The target is mRpL10, also called uL10m, a protein of the large subunit of the mitochondrial ribosome in Drosophila melanogaster. The site is a mostly helical surface where arginines stand beside exposed hydrophobic side chains, and the binder is an antibody Fv.

The target sequence is: RGKINIQRPKAPHYERARVVAVTQPKYPELPKAKSCFKTRAERTQQQQENPYNEIIAREVRNWLDHSRLVAFFHLSSITADDIFRVRVQLHKQNLHLKSYGSKIIEQAVKNTRYEAIVPLFHSNHCIVFSPDPEKTAALLRIVRRVPQMVLLGGIVEETMLSRNQLVAYAQMPGLHAVQAQLVQTLSQAPGHLIQQLQAHQNSFVQVLDVHAKNQMNEETPKST

The starting heavy and light chains are: VH: EVQLVQSGAEVKKPGESLKISCKGSGYSFTSYWIGWVRQMPGKGLEWMGEIYPGDSDTEYSPSFQGQVTISADKSITTAYLQWSSLKASDTAMYYCARGYDIWTGYFDYWGQGTLVTVSS VL: DIVMTQTPLSSPVTLGQPASISCRSSQSLVYWDGNTYLSWLQQRPGQPPRLLIYEVSNRFSGVPDRFSGSGAGTDFTLKISRVEAEDVGVYYCMQATQFPYTFGGGTKVEIK

Backbone model:
Amino acid sequence: RGKINIQRPKAPHYERARVVAVTQPKYPELPKAKSCFKTRAERTQQQQENPYNEIIAREVRNWLDHSRLVAFFHLSSITADDIFRVRVQLHKQNLHLKSYGSKIIEQAVKNTRYEAIVPLFHSNHCIVFSPDPEKTAALLRIVRRVPQMVLLGGIVEETMLSRNQLVAYAQMPGLHAVQAQLVQTLSQAPGHLIQQLQAHQNSFVQVLDVHAKNQMNEETPKST
Amino acid sequence: EVQLVQSGAEVKKPGESLKISCKGSGYSFTSYWIGWVRQMPGKGLEWMGEIYPGDSDTEYSPSFQGQVTISADKSITTAYLQWSSLKASDTAMYYCARGYDIWTGYFDYWGQGTLVTVSS
Amino acid sequence: DIVMTQTPLSSPVTLGQPASISCRSSQSLVYWDGNTYLSWLQQRPGQPPRLLIYEVSNRFSGVPDRFSGSGAGTDFTLKISRVEAEDVGVYYCMQATQFPYTFGGGTKVEIK
Repeated sequence: RGKINIQRPKAPHYERARVVAVTQPKYPELPKAKSCFKTRAERTQQQQENPYNEIIAREVRNWLDHSRLVAFFHLSSITADDIFRVRVQLHKQNLHLKSYGSKIIEQAVKNTRYEAIVPLFHSNHCIVFSPDPEKTAALLRIVRRVPQMVLLGGIVEETMLSRNQLVAYAQMPGLHAVQAQLVQTLSQAPGHLIQQLQAHQNSFVQVLDVHAKNQMNEETPKST
Repeated sequence: EVQLVQSGAEVKKPGESLKISCKGSGYSFTSYWIGWVRQMPGKGLEWMGEIYPGDSDTEYSPSFQGQVTISADKSITTAYLQWSSLKASDTAMYYCARGYDIWTGYFDYWGQGTLVTVSS
Repeated sequence: DIVMTQTPLSSPVTLGQPASISCRSSQSLVYWDGNTYLSWLQQRPGQPPRLLIYEVSNRFSGVPDRFSGSGAGTDFTLKISRVEAEDVGVYYCMQATQFPYTFGGGTKVEIK
């Protein structure tokens, strides 16, 4: 009962998926039926792209395209009640916890710059999406209390960040204000200047990651 | 300079309500955790819970869940610890402390403490 | 909850001599990110606590280099190489690896 209708419009998508996640298992049901017995025609048909997988892959691409914050986690053993509580806490911050099969993620990011994320999905995993990169701090505060969610890395403003870089990004007060000023300035600038500033921003984040790590290991007076 | 200034000592009777305050200054109040730590007379330290004033995200130690309320008013850069009904066992020194960052859980700056005495 | 056990309970020390304080946790303090979230606090008489050492061995800003921390896993040590009069007080270890955060029972350092 309660299978997700993949023909639904995008706008109410999250609310209905939340309700289904509370009442039903969130894994795909279809792959089991396809593997029981095979003729030559069935093997050929199974080699074809599964239309259901492509629709789910399109959903993943849509989340990636509309999310300025994406975070990847390895998911250890966690009860259904605990993961639901975490999902509710995340949702209050406009953070959307999702799980997808590795094949679907691989299909969704094929021929994109995000292909590098595919190895992250060989284990039990989940993904958090948000349109608000300023919510990176809220995400990290919430998952810090959930040791079963192990941060692997993320994407902020289309830049791939390692685990340490993402944590450093979240800890920089005023970065969102700097990002807002930068975006306002760049909307009036040539395209190659925007690329140069984006590369500089990525280098700056990497430098802060190294400094934050060194200061936490040796001496780190963040507020002084 | 970073400062956490707490409200003054309180003498109360069992069953009374109380709200003590911790005013932060010299830093971006909404960007740091504020934790509350109890020290009973002659005893060690106990973490009671914490609040992130930027979005009022609040976490309680299980030992204090339902016993106290932690809140903040970011317009006056003040965090609060309150009881709806004090017990004699609530007699203690209460400290507020600022979290160093959102991840590590270290407290870098501490208030001077608020002594709460609950006796009949 | 992770239990933090400190020894000794009291450490009378002659001025200029070393002091060593032990802290043991009921389980490993290594978090999945590879970091160990153990800190040491000093509470001088009549004062609030102050941070001395974070992440096992890193001195906080303004803390003299006579304070050093060491250890791994479940066993941690705070050392004061040469005790001065201003070092009198109670020292606490604290873990932040797992909620709720917990403290050791404290070690009183005093001059004999």

Every structure and every effect on binding described here is a prediction model's guess, presumably a reasonable one, and none has been measured. Numbering is sequential along each chain, and binder residues are marked heavy or light.

At the start, heavy Asp55, Asp57 and Glu59 form salt bridges with the target's Arg141 and Arg145, while heavy Trp33 and Tyr52 lie against target Arg141. Heavy Ile102 and Trp103 cover target Leu140, and the light chain surrounds target Arg144. Each candidate is compared with the parent, the best design so far.

What happens when heavy Ser31, in CDR-H1, goes to Arg? The calculation has no real preference, so the parent stays. Serine has no lasting contact, whereas the long arginine reaches target Glu134 for a salt bridge and hydrogen bonds to the target backbone at Ala170, Gln171 and Met172. The pose also moves, and the added contacts bring no net advantage.

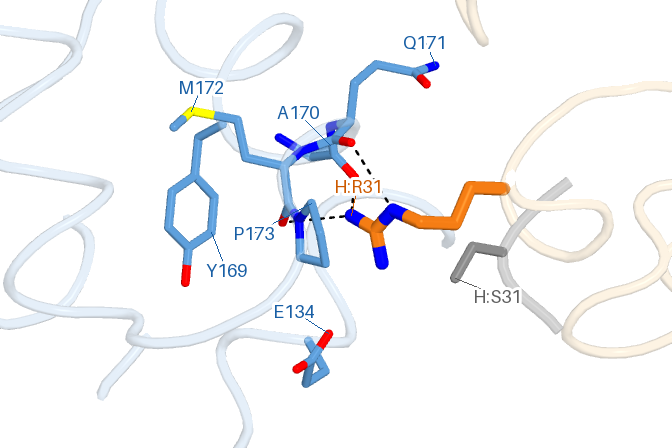
Heavy Ser31 to Arg is shown near target Glu134 and Tyr169 through Pro173, with the old side chain gray, the new one orange and target residues blue. These views use one predicted model apiece and draw its polar contacts as dashes; only those that persist from model to model count as bonds in the text.

How about heavy Tyr109 to Ser, at the end of CDR-H3? This candidate scores about level with the parent and is not kept. The tyrosine does not engage the target, and in the shifted pose serine only grazes target Ser223, which suggests that the ring matters little here.

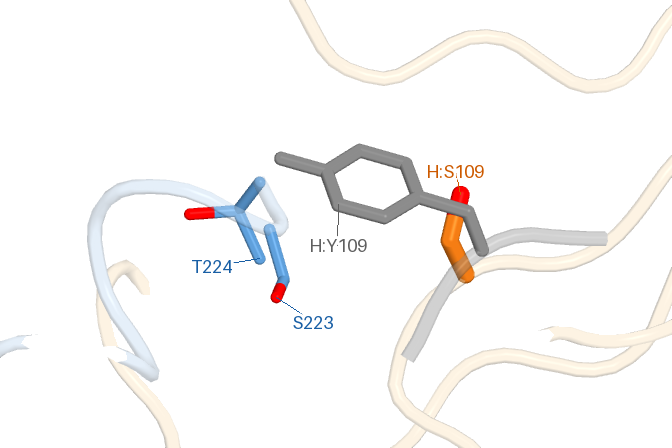
Heavy Tyr109 to Ser is shown with target Ser223 and Thr224.

What comes of combining heavy Arg98 to Gln and Tyr100 to Trp in CDR-H3 with light Asn58 to Lys in CDR-L2? The candidate is strongly disfavored by the calculation. None of these positions holds a contact before or after, but the pose changes: heavy Asp57 loses its salt bridges to target Arg141 and Arg145, and heavy Trp103 stops packing against target Arg144. The harm may be indirect, through loop shape, and cannot be assigned to one replacement.

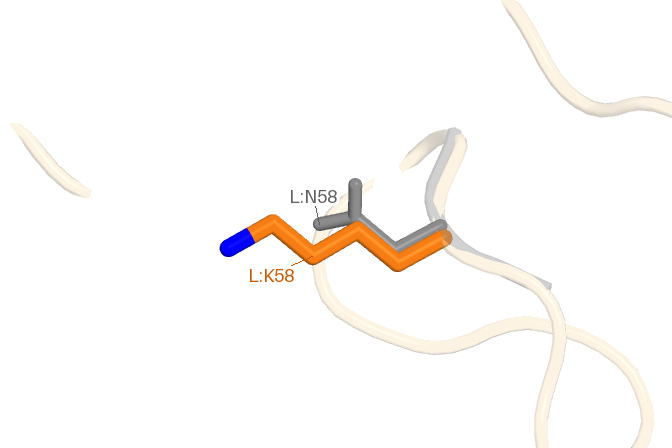
Light Asn58 to Lys is shown with the old binder laid onto the new pose and no target residue near enough to draw.

What if heavy Ser31 to Arg is paired with heavy Tyr52 to Trp in CDR-H2? The pair is slightly superior by the score and becomes the parent. This time the arginine rests against target Pro173, and tryptophan lies on target Arg141 as tyrosine did. A broader aromatic face may suit the flat, charged end of that arginine, but the pose also shifts, so the source of the small gain is uncertain.

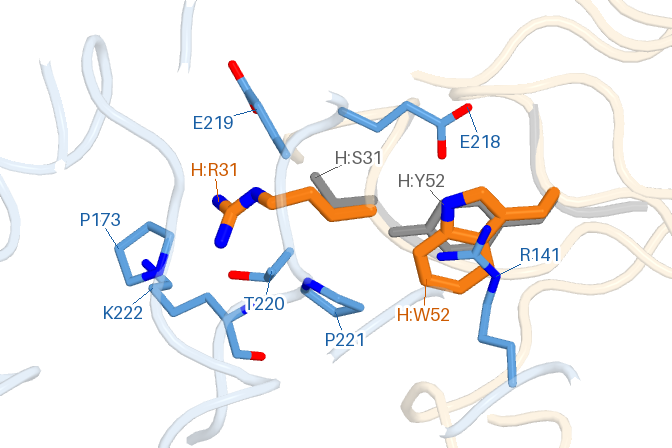
Heavy Ser31 to Arg and Tyr52 to Trp are shown with target Arg141, Pro173 and Glu218 through Lys222.

How does the design fare with heavy Tyr32 to Asp and light Tyr37 to Asp, in the first CDR of each chain? It is far inferior by the score, and the model cannot place it reliably. In the parent, heavy Tyr32 has no persistent contact, while light Tyr37 supports target Arg144. An acid might seem a natural partner for arginine, but it cannot supply a ring's packing surface. That is a plausible cause, though either replacement could be responsible.

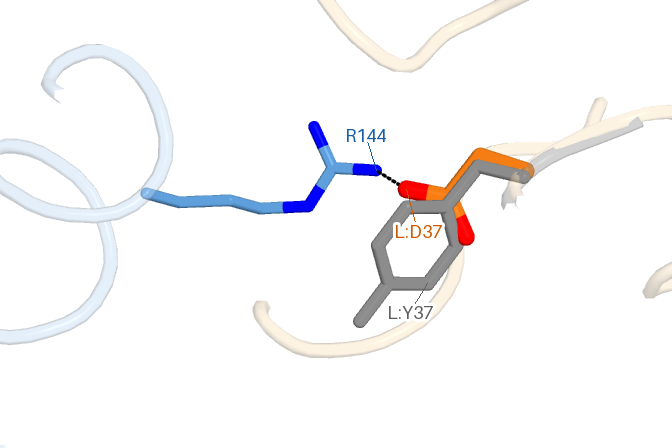
Light Tyr37 to Asp is shown by target Arg144, with the old binder laid onto the new pose.

And heavy Trp52 to Gln together with heavy Ile102 to Glu? The calculation strongly disfavors this candidate and yields no trustworthy pose. The tryptophan had covered target Arg141, and the CDR-H3 isoleucine had fitted against target Leu140, Arg141 and Gln171. Removing a ring while putting a charge beside a leucine probably undermines the hydrophobic part of the interface.

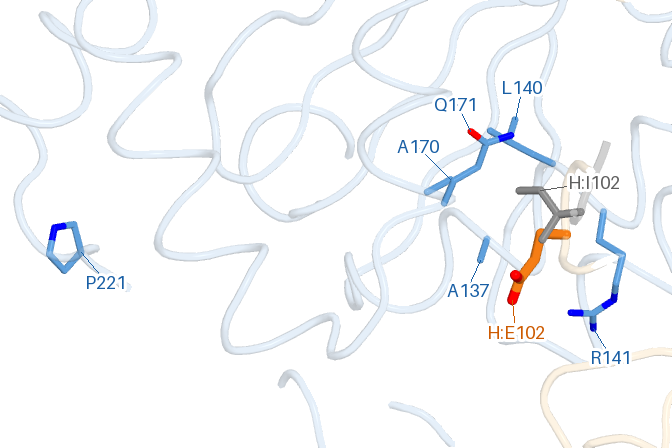
Heavy Ile102 to Glu is shown among target Ala137, Leu140, Arg141, Ala170 and Gln171.

What follows from heavy Trp52 back to Tyr, with light Trp32 to Ser in CDR-L1? This candidate is favored by the calculation and becomes the parent. Light Trp32 had spread over target Pro147, Val150, Leu151 and Arg163; serine keeps touching Pro147 and adds a hydrogen bond to its backbone. Heavy Tyr52 still meets target Arg141, and in the adjusted pose heavy Arg31 gains a salt bridge to target Glu134. The small serine may let the Fv settle more comfortably, although it is not tested alone.

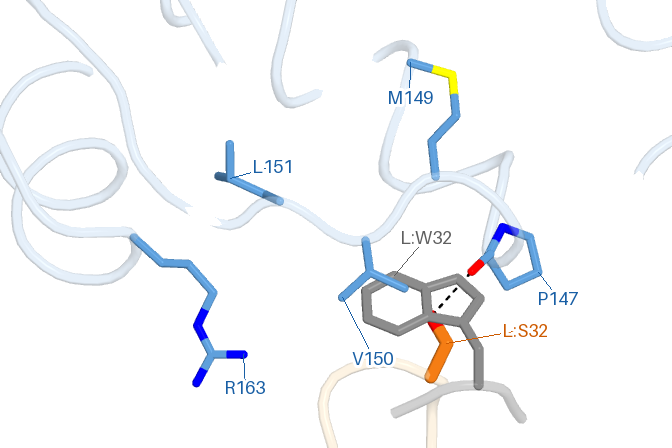
Light Trp32 to Ser is shown with target Pro147, Met149, Val150, Leu151 and Arg163.

Where do heavy Trp33 to Asp, heavy Tyr52 to Gln, light Tyr54 to Val and light Phe99 to Tyr take us? The result is inferior by the score, and the parent stands. Heavy Asp33 only brushes target Arg141, where tryptophan had packed, though heavy Gln52 keeps its contact there. Light Tyr99 in CDR-L3 sits more firmly on target Arg145, and light position 54, in the framework, has no steady partner either way. Losing both rings around target Arg141 is a likely cost.

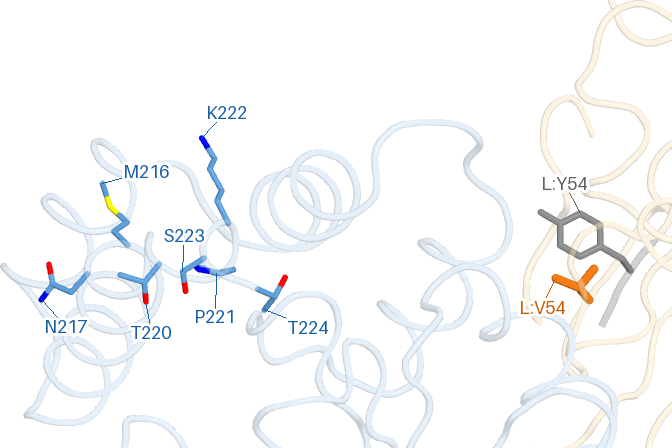
Light Tyr54 to Val is shown with target Met216, Asn217 and Thr220 through Thr224.

What about heavy Ile102 to Asp, alongside light Ser32 to Arg, Tyr54 to Arg, Phe60 to Thr and Ser61 to Arg? The set is heavily disfavored by the calculation, with no dependable pose to inspect. It removes the isoleucine lying on target Ala137 and Leu140 and the serine bonded to target Pro147; the other positions had no stable contacts. An acid at a hydrophobic patch and extra arginines near a positive site could both contribute.

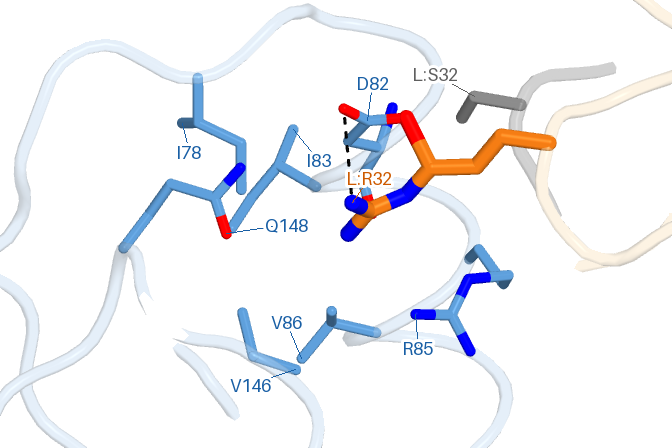
Light Ser32 to Arg is shown with the old binder laid onto the new pose, near target residues including Asp82, Arg85, Val146 and Gln148.

How do heavy Glu50 to Met, Tyr52 to Trp and Tyr109 to Ser fare with light Arg59 to Leu and Phe60 to Asp? Together they are superior by the score, and all pass into the new parent. Only heavy position 52 touches the target, where tryptophan reaches Ala137 as well as Arg141. As the pose adjusts, heavy Ile102 regains target Arg141, while heavy Glu59 stops packing on target Arg145. The larger ring is a tempting explanation, but the other replacements may act indirectly.

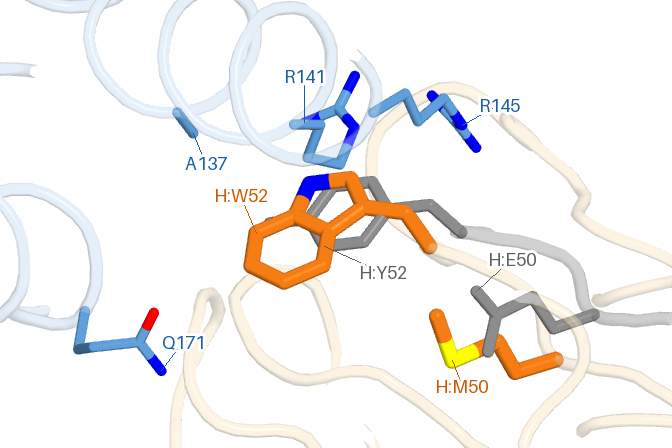
Heavy Tyr52 to Trp and Glu50 to Met are shown with target Ala137, Arg141, Arg145 and Gln171.

What is the effect of heavy Gly54 to Ser in CDR-H2 with light Ser39 to Asn in CDR-L1? The score is essentially unchanged, and the parent is retained. Neither position engages the target before or after. Elsewhere, heavy Trp103 picks up target Arg163 while light Tyr37 lets go of target Arg144, perhaps an even trade.

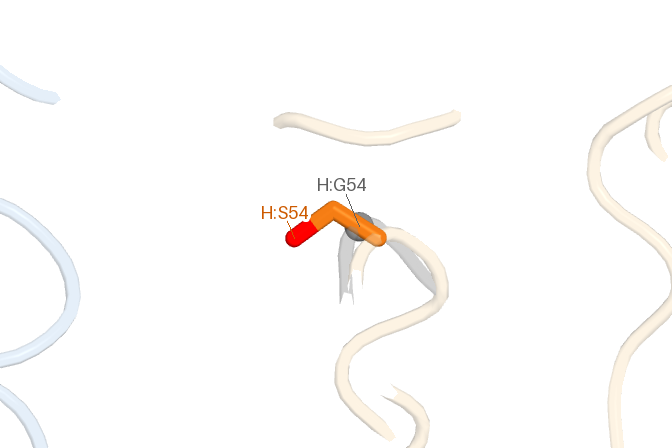
Heavy Gly54 to Ser is shown with no target residue close enough to draw.

And heavy Gly54 to Ser alone? It is neither favored nor disfavored to any clear degree, and is left behind. Neither glycine nor serine holds a target contact, so this position appears to tolerate a small side chain without profiting from it.

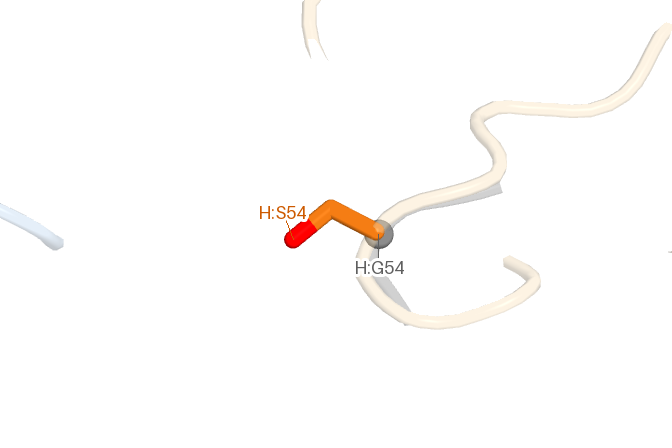
The single replacement heavy Gly54 to Ser is shown, again with no target residue in range.

What does heavy Trp103 to Glu do in CDR-H3? By the score, it is far inferior to the parent. Tryptophan lies across target Leu140, Val143, Arg144 and Val167. Glutamate keeps the backbone hydrogen bond with target Arg144, still touches Val167 and even forms a salt bridge with target Arg163, but the rest of that packing disappears and the pose moves. Since this replacement stands alone, the inference is firmer: a new charge pair does not make up for the large ring on this hydrophobic patch.

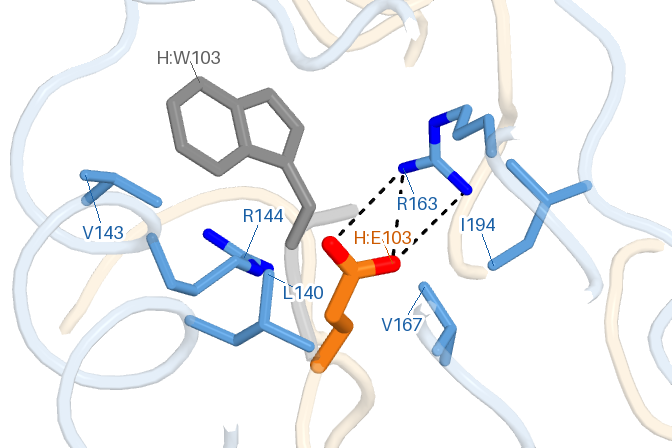
Heavy Trp103 to Glu is shown with target Leu140, Val143, Arg144, Arg163 and Val167.

What happens with heavy Tyr32 to His, Gly54 to Ser and Tyr100 to His? The candidate roughly ties with the parent, which stays. Both histidines skim target Gln171 as the tyrosines did, and the serine remains unengaged. Heavy Ile102 gains target Ala170, while heavy Arg31 loses its bonds to target Glu134 and Ala170, suggesting that those polar links are not decisive.

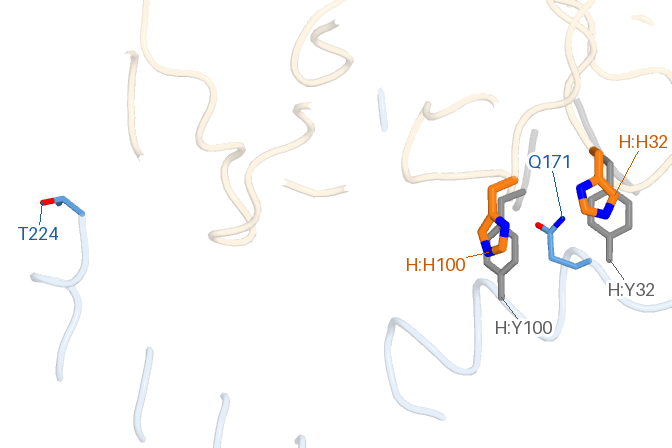
Heavy Tyr100 to His and Tyr32 to His are shown with target Gln171 and Thr224.

The best design overall carries heavy Ser31 to Arg, Glu50 to Met, Tyr52 to Trp and Tyr109 to Ser, with light Trp32 to Ser, Arg59 to Leu and Phe60 to Asp. It is strongly favored over the start by the calculation, and its interface is predicted with confidence.

Its sequence is: VH: EVQLVQSGAEVKKPGESLKISCKGSGYSFTRYWIGWVRQMPGKGLEWMGMIWPGDSDTEYSPSFQGQVTISADKSITTAYLQWSSLKASDTAMYYCARGYDIWTGYFDSWGQGTLVTVSS VL: DIVMTQTPLSSPVTLGQPASISCRSSQSLVYSDGNTYLSWLQQRPGQPPRLLIYEVSNLDSGVPDRFSGSGAGTDFTLKISRVEAEDVGVYYCMQATQFPYTFGGGTKVEIK

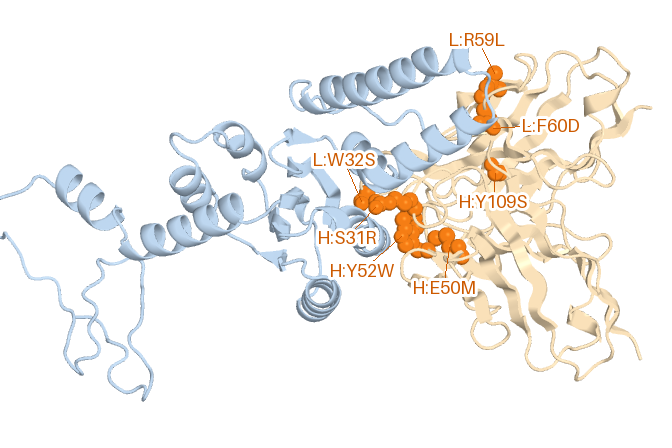
The whole final complex is shown with the target pale blue, the binder pale orange and the side chains that differ from the start as orange spheres.

So what does this target want from a binder? The predictions favor a hydrophobic center, with heavy Trp103 on target Leu140, Val143 and Val167 and heavy Ile102 beside it. They favor meeting the target's arginines with both rings and acids: heavy Trp33 and Trp52 against Arg141, heavy Asp55, Asp57 and Glu59 around Arg141 and Arg145, and light Asp33 at Arg163. Target Arg144 is held by light Tyr31 and Tyr37 and the backbone of light Ala96 and Thr97. At the rim, a small polar light Ser32 and a long heavy Arg31 belong to the preferred combinations, though neither is shown to help alone.

The predictions most clearly disfavor trading heavy Trp103 for an acid. With less certainty, because the replacements come in groups, they also argue against acids at heavy position 102, stripping rings from around the target's arginines, and adding positive charge to the light chain.